# Reading a minibinder interface on a putative restriction endonuclease

The target is a putative restriction endonuclease domain-containing protein from Synechococcales, and the sequence shown may be one domain of it.

Target: MFDSSTGFRLPDGSVLSPDASLVSQQRWETLSTQERRSFVPLCPDLVVELASPSDEGPRGLTALRRKMAVYQANGARLGWLLLPDECAVEVWPASGEPQRLEQLEWLEAGSEFPGLRLELAEIWAG

The starting binder is a 64-residue miniprotein: MIKVTIEKENGEYEKFLLSIYKKSKRIYLIPKSILESAPNIAEYYDIYYKEENGKLRIYLEKKQ

Predicted complex (target, then binder):
């Protein structure tokens, strides 16, 4: 069974594919079958980007942070950039500056998605 | 994609579709133990995240 990566065409025209996403079912249901099978014309409500070894180095991390900023600017309610080499996360809110957090066992989504959280030990263990 | 319902303490809820890229499966937004105990979760189950009195309950409900 193939896992498909979901590509999104954001309001500004950018096309991005996050490592994980949550999309409102209500908004998804307004799309045609064709739109659902192509680049989905929505910005996800939650995006997660996990840095890989090939993203290491200043240029790779700069590119990932730019990607997170694009999601934020296009309507994402919450973004998580996971940095396994640093055992750190950047939490990108709907607006404003990201926050860096370290030494967490799990990352909670807070009031945007009550009860939703990400287990971080598996991410750090690699 | 996995259907997810998140219910607030006041009874309001939102429904989402969760996508996780195959190469990033260690992103456990659904606890690993739950995923391992419920194969074919998207086909057979809805997932609920419900917060009550400051406690988190995550449970699967079989589709009817």
């Amino acid at each position: 069974m193939f896992d498909s990566s979901t590509g999104f065409r954001l309001p500004d025209g950018s096309v991005l594919s996050p490592d994980a996403s949550l999309v409102s079912q209500q908004r998804w249901e307004t799309l045609s079958t064709q739109e659902r099978r192509s680049f989905v014309p929505l910005c996800p409500d939650l995006v997660v980007e996990l840095a890989s070894p090939s993203d290491e180095g200043p240029r790779g991390l700069t590119a990932l942070r730019r990607k997170m900023a694009v999601y934020q600017a296009n309507g994402a309610r919450l973004g998580w950039l996971l940095l396994p080499d640093e055992c750190a996360v950047e939490v990108w809110p709907a607006s404003g500056e990201p926050q860096r957090l370290e030494q967490l066992e799990w990352l909670e989504a807070g009031s945007e998605f009550p009860g939703l959280r990400l287990e971080l030990a598996e991410i750090w263990a690699g | 994609m996995i259907k997810v319902t998140i219910e607030k303490e006041n009874g309001e809820y939102e429904k989402f579709l969760l996508s996780i890229y195959k190469k990033s499966k260690r992103i456990y937004l659904i606890p690993k133990s739950i995923l391992e105990s419920a194969p074919n979760i998207a086909e057979y189950y809805d997932i609920y995240y419900k917060e009550e009195n400051g406690k988190l309950r995550i449970y699967l409900e079989k589709k009817q």

The site includes a target strand running through S21, L22 and V23, a loop holding F113 to L116, and the stretch from R117 to the chain's end. The binder approaches it with strands, a loop and a helix.

Every structure here is computed, and every outcome comes from assessing those models, with nothing measured. Each candidate is made from the best design so far, the incumbent, and compared with it. Edits always refer to binder residues.

## Candidate 1

What happens with I6Y in the first strand, E14W in the second and I20N in the following loop?

Prediction: Affinity falls sharply, and no reliable complex emerges. In the incumbent, I6 rests against target F113 and P114, E14 forms a salt bridge with target R77, and I20 only grazes the target. Tryptophan cannot keep that charge pair, and tyrosine may crowd the loop, but no edit can be blamed individually.

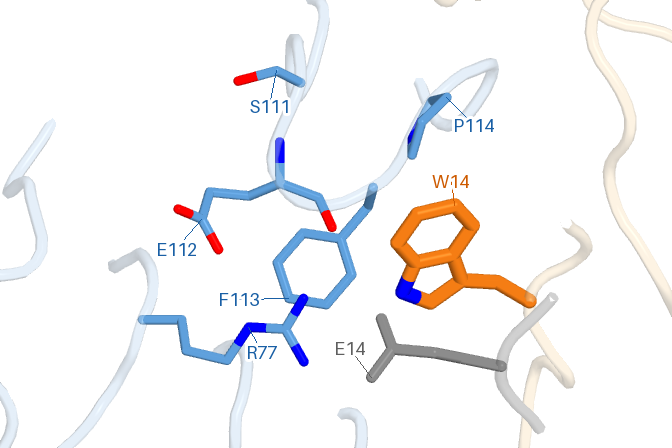
E14W near target R77 and F113, with the old side chain gray, the new one orange and target residues blue. In every panel, a dashed line is a polar contact in that particular model; the discussion ignores those that don't recur across predictions.

## Candidate 2

How does the binder fare with L17Q in the second strand and R26F in the helix?

Prediction: A steep fall in affinity leaves no dependable pose. Binder L17 lies against target W28 and pairs its backbone with target V23, while binder R26 hydrogen-bonds to the backbone of target I123 and G126. Glutamine could keep the strand pairing but is a more polar neighbour for tryptophan, and phenylalanine lacks arginine's hydrogen-bond donors. Either change could matter.

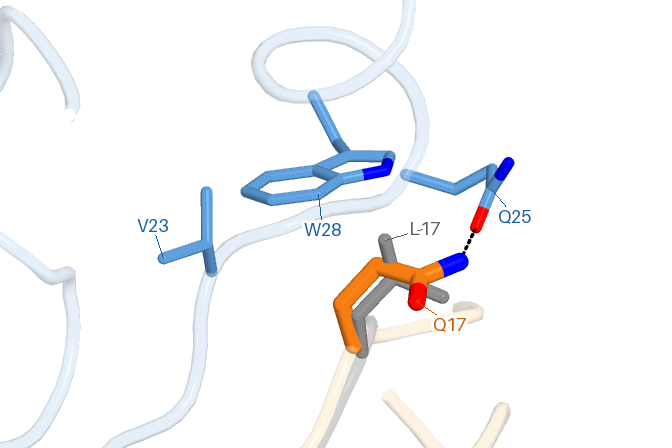
L17Q beside target V23, Q25 and W28.

## Candidate 3

What follows from the loop edit K22H together with the helix edit L29E?

Prediction: Affinity falls a long way, with no trustworthy placement of the binder. Binder K22 makes little contact, whereas L29 sits on target L116 and L118. Glutamate brings negative charge to a nonpolar patch near target E119 and E122, making it the likelier culprit, though it is not tested alone.

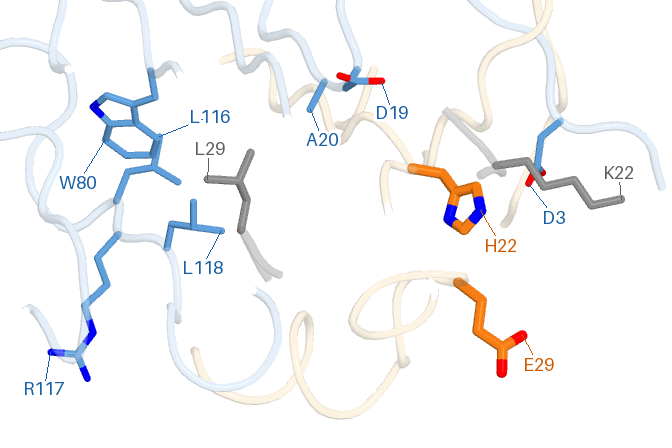
L29E and K22H, with target D3, D19, L116 and L118.

## Candidate 4

And if those positions receive K22N and L29M?

Prediction: Affinity holds about level, so the incumbent stays. Binder M29 keeps the contact with target L116 and trades target L118 for W80, as a flexible, nonpolar substitute might. Binder N22 remains peripheral. Nearby, binder Y21 gains a hydrogen bond to target S21 while binder S19 and S24 lose side-chain hydrogen bonds, changes that may offset each other.

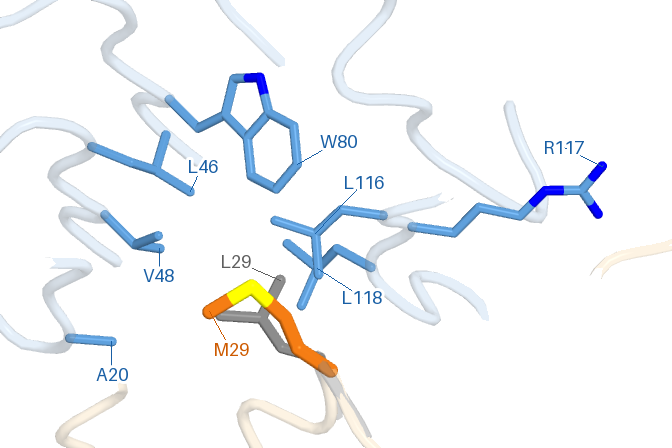
L29M among target W80, L116 and L118.

## Candidate 5

What is the effect of K8E and Y49V, in the first and third strands?

Prediction: Affinity falls heavily, and the complex cannot be modelled with confidence. Binder Y49 leans on target L116, which the much shorter valine may fail to reach. Binder K8 only brushes target P114, but reversing its charge could also contribute.

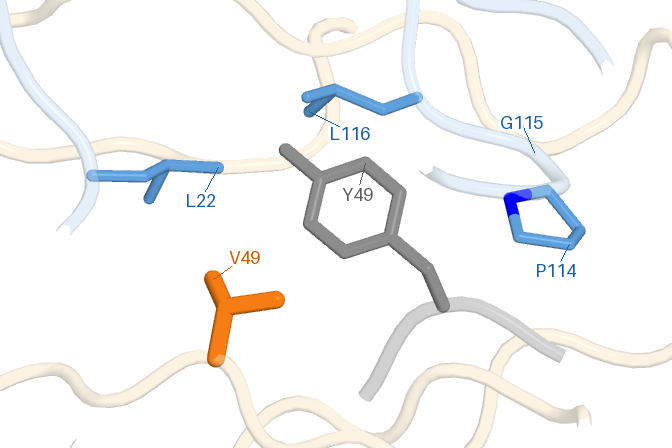
Y49V near target P114, G115 and L116.

## Candidate 6

Where does pairing K22A with the helix edit Y28F lead?

Prediction: Affinity falls, though more moderately. Binder Y28 lies against target E122, whereas F28 merely skims target R117, L118 and E119. Tyrosine's hydroxyl may suit this polar edge better than a bare ring does. Alanine at binder position 22 gives up only a faint contact with target D3.

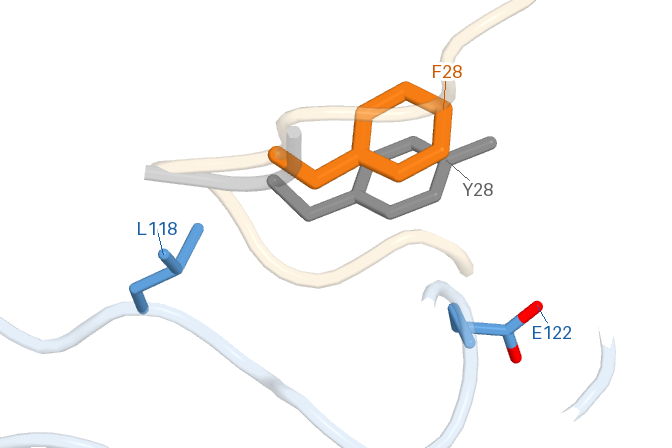
Y28F beside target L118 and E122.

## Candidate 7

What do E14Q and L18K do to the second strand's fit?

Prediction: There is a large fall in affinity and no credible pose. Glutamine keeps roughly the shape of binder E14 but lacks the charge that pairs with target R77. Lysine puts a charge where binder L18 meets the nonpolar target L22. Both are plausible costs, and the candidate cannot separate them.

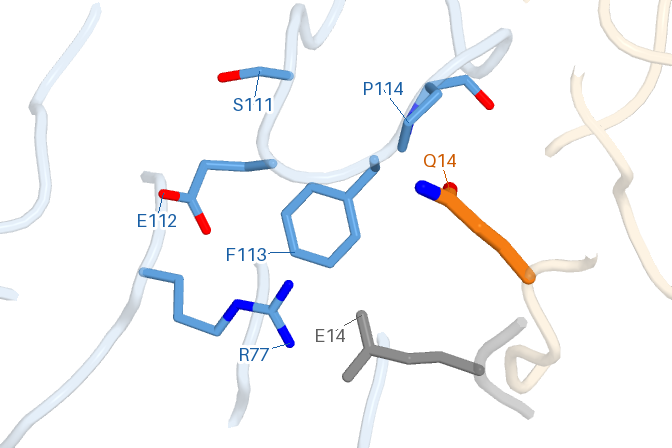
E14Q near target R77, S111 and F113.

## Candidate 8

How do K3T and T5A in the first strand combine with L18I in the second?

Prediction: Affinity rises, and this candidate becomes the incumbent, carrying all three edits forward. The edited positions explain little: binder I18 still touches target L22, T3 grazes target Q25, and A5 makes no lasting contact.

Elsewhere, binder K25 gains a salt bridge to target D19 and contact with target L50. Binder S24 lets go of D19, and binder R26 loses its hydrogen bond to target I123. Threonine and isoleucine both favor strands, so the effect may be indirect.

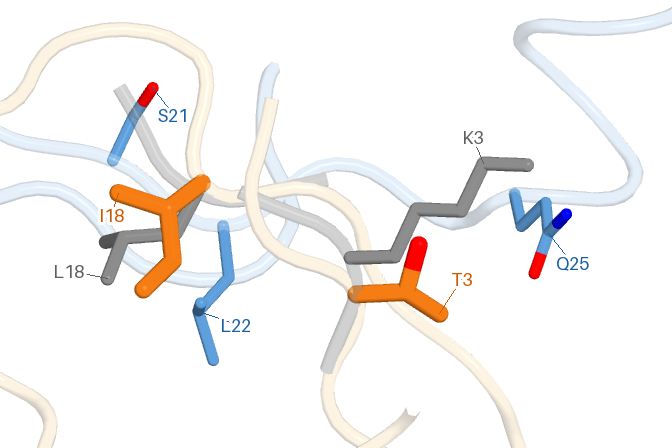
L18I and K3T, with target S21, L22 and Q25.

## Candidate 9

What comes of R26Q and Y28F together in the helix?

Prediction: Affinity falls drastically, and the binder finds no convincing position. Binder R26 contacts target E122 and hydrogen-bonds to the backbone of target G126. Glutamine is shorter and neutral, probably a poorer match for this acidic chain end. Binder Y28 now makes only light contacts, but Y28F also appears in candidate 6, so it remains a suspect.

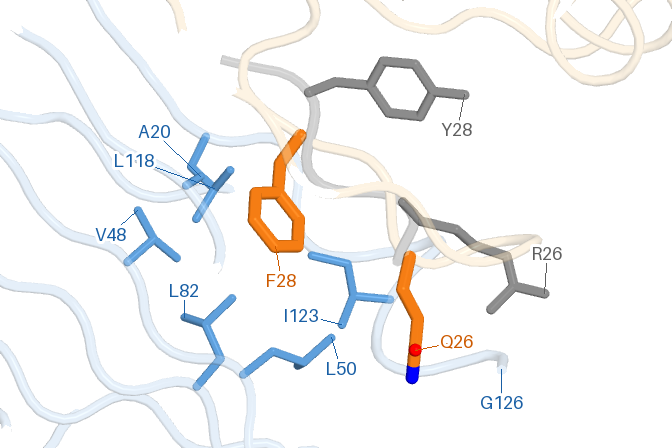
Y28F and R26Q, with target L50, L118, I123 and G126.

## Candidate 10

What if T3K restores the original lysine while I20A shortens a loop side chain?

Prediction: The fall in affinity is severe, with no reliable pose. Neither binder T3 nor I20 does more than graze the target, so the contacts do not explain the result. Isoleucine may help shape the binder's own loop.

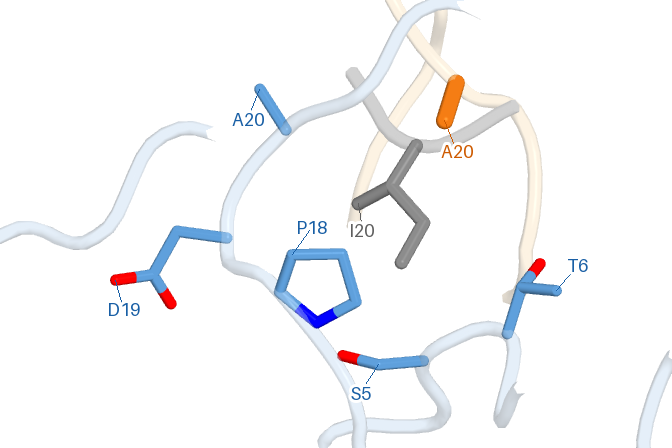
I20A near target S5, D19 and A20.

## Candidate 11

How does the helix respond to L29K and P31Y?

Prediction: Affinity rises sharply, and both edits pass into the new incumbent. The binder shifts on the target. Binder L29 had rested on target L22 and L118, but K29 forms a salt bridge with target E122, hydrogen-bonds to the backbone of E122 and G126, and lies against target I123. Lysine suits this spot, with a nonpolar stem and a positive tip.

Binder Y31 makes no persistent contact, although removing proline may regularize the helix, so the credit cannot be divided. Binder R26 gains contact with target L50, while binder K25 loses its contacts with target D19 and L50.

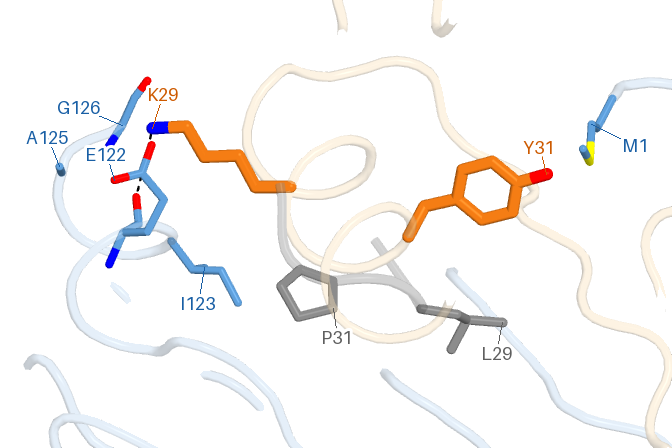
L29K and P31Y, with target E122, I123 and G126.

## Candidate 12

What results from F16S in the second strand and I30V in the helix?

Prediction: Affinity falls steeply. Binder F16 nestles among target L22, V23, S24, D45 and F113, while the small, polar serine scarcely reaches the surface. Binder V30 keeps target L118 and I123 but loses isoleucine's contacts with target V48 and L82. Binder I6 also slips off target P114. Both edits remove nonpolar bulk, probably leaving the interface underfilled.

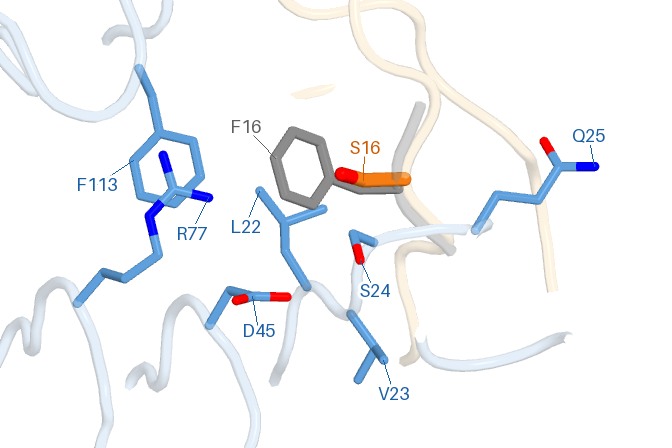
F16S among target L22, V23, S24, D45 and F113.

## Candidate 13

What about T3K combined with the helix edit I27V?

Prediction: Affinity is essentially unchanged, and neither edit is kept. Binder V27 still meets target D19 but no longer reaches target L50, while binder K3 settles against target Q25. The tolerance of T3K here points toward I20A as the problem in candidate 10, although the incumbent has changed since then.

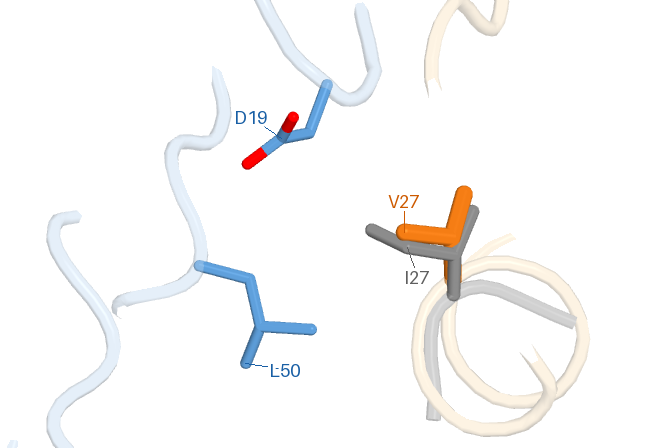
I27V beside target D19 and L50.

## Candidate 14

How does trimming the first strand with I6V and E7A turn out?

Prediction: Affinity stays about the same, leaving the incumbent in place. Binder V6 retains target F113 and P114 but loses target L116, and a new contact between binder V4 and target L22 may compensate. Binder position 7 only skims target P114 with either side chain.

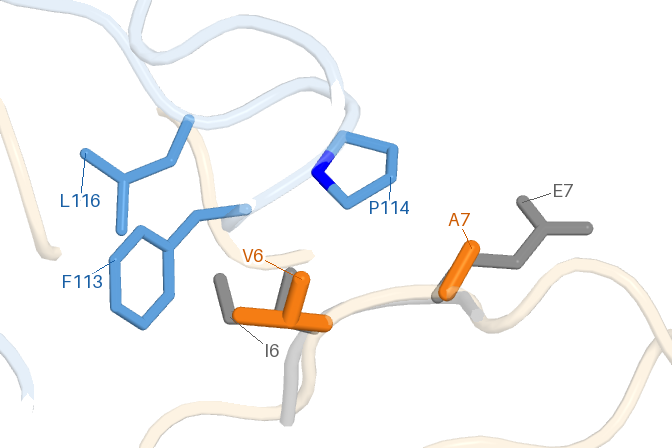
I6V and E7A, with target F113, P114 and L116.

## Candidate 15

What do the loop edits S19P and K22A bring?

Prediction: Affinity rises, and the incumbent takes on both edits. Binder S19's backbone hydrogen bond with target S21 gives way to proline resting on target F2 and D3. Binder M1 and L17 also gain contact with F2, while binder I18 leaves target L22. Binder A22 gives up lysine's contact with target D19.

Proline may stiffen the loop and offer the aromatic F2 a nonpolar surface, but its contribution is not isolated.

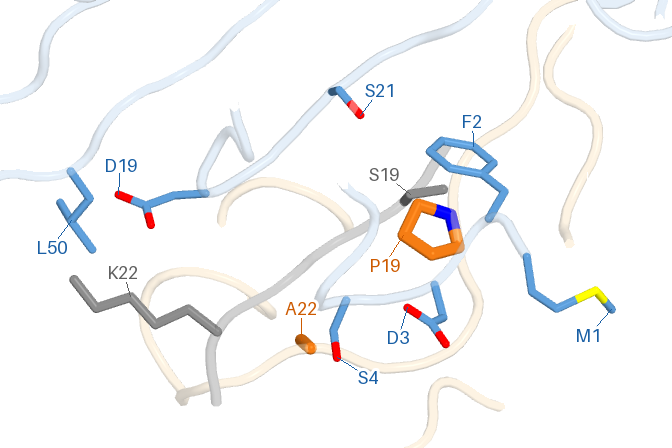
S19P and K22A, with target F2, D3, D19 and S21.

## Candidate 16

What is the result of K15E in the second strand and K55R in the fourth?

Prediction: Affinity hardly moves, and the edits are not adopted. Binder E15 touches target Q25 and pairs with its backbone just as lysine does, which may explain why the charge reversal is tolerated. Binder R55 loses only a slight contact with target S4.

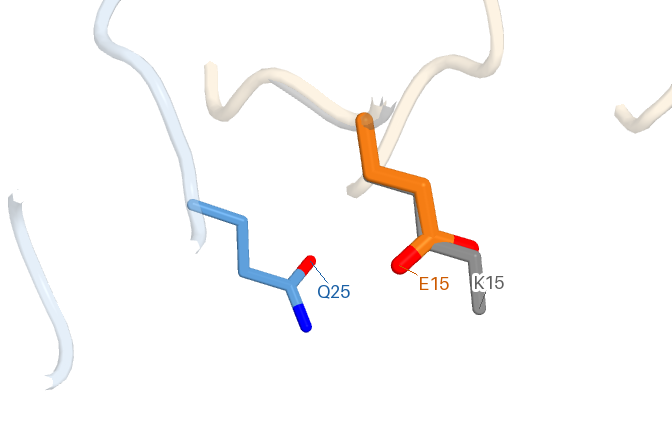
K15E beside target Q25.

## The resulting design

The best design is candidate 15, carrying K3T, T5A, L18I, S19P, K22A, L29K and P31Y. Its modelled interface is confident, and its predicted affinity is far above that of the starting binder.

Its sequence is: MITVAIEKENGEYEKFLIPIYAKSKRIYKIYKSILESAPNIAEYYDIYYKEENGKLRIYLEKKQ

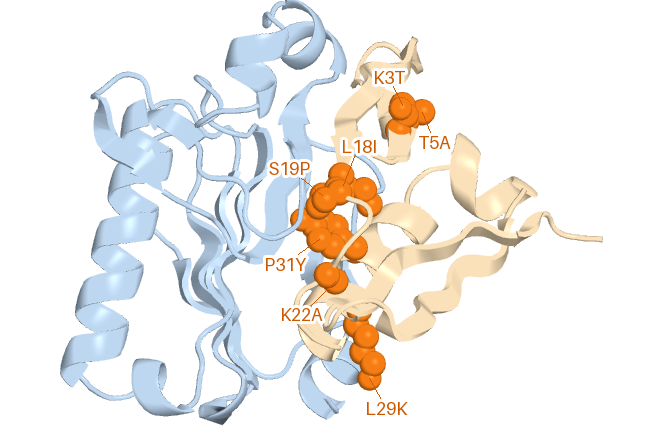
The whole final complex, with the target pale blue, the binder pale orange and side chains that differ from the start as orange spheres.

## What this target wants

The predictions favor a binder strand that pairs with target V23 and Q25 through its backbone. Along it, they favor acidic E14 facing target R77, bulky F16 against target L22 and F113, and nonpolar L17 against target W28. Binder P19 adds contact with target F2, and an aliphatic side chain at binder position 6 covers target F113 and P114.

On the helix, they favor long, positive side chains at binder positions 26 and 29, reaching the target's end from E122 to G126. Binder I30 fills the nonpolar patch of target V48, L82, L118 and I123. Binder positions 3, 15 and 22 appear more forgiving, and valine is tolerated at 6 and 27.

The models argue against negative charge at binder position 29, polar replacements at 16 to 18, replacing E14, R26 or Y28, and shrinking I20, I30 or Y49. Because edits always come in groups, these cautions remain inferences about each individual position.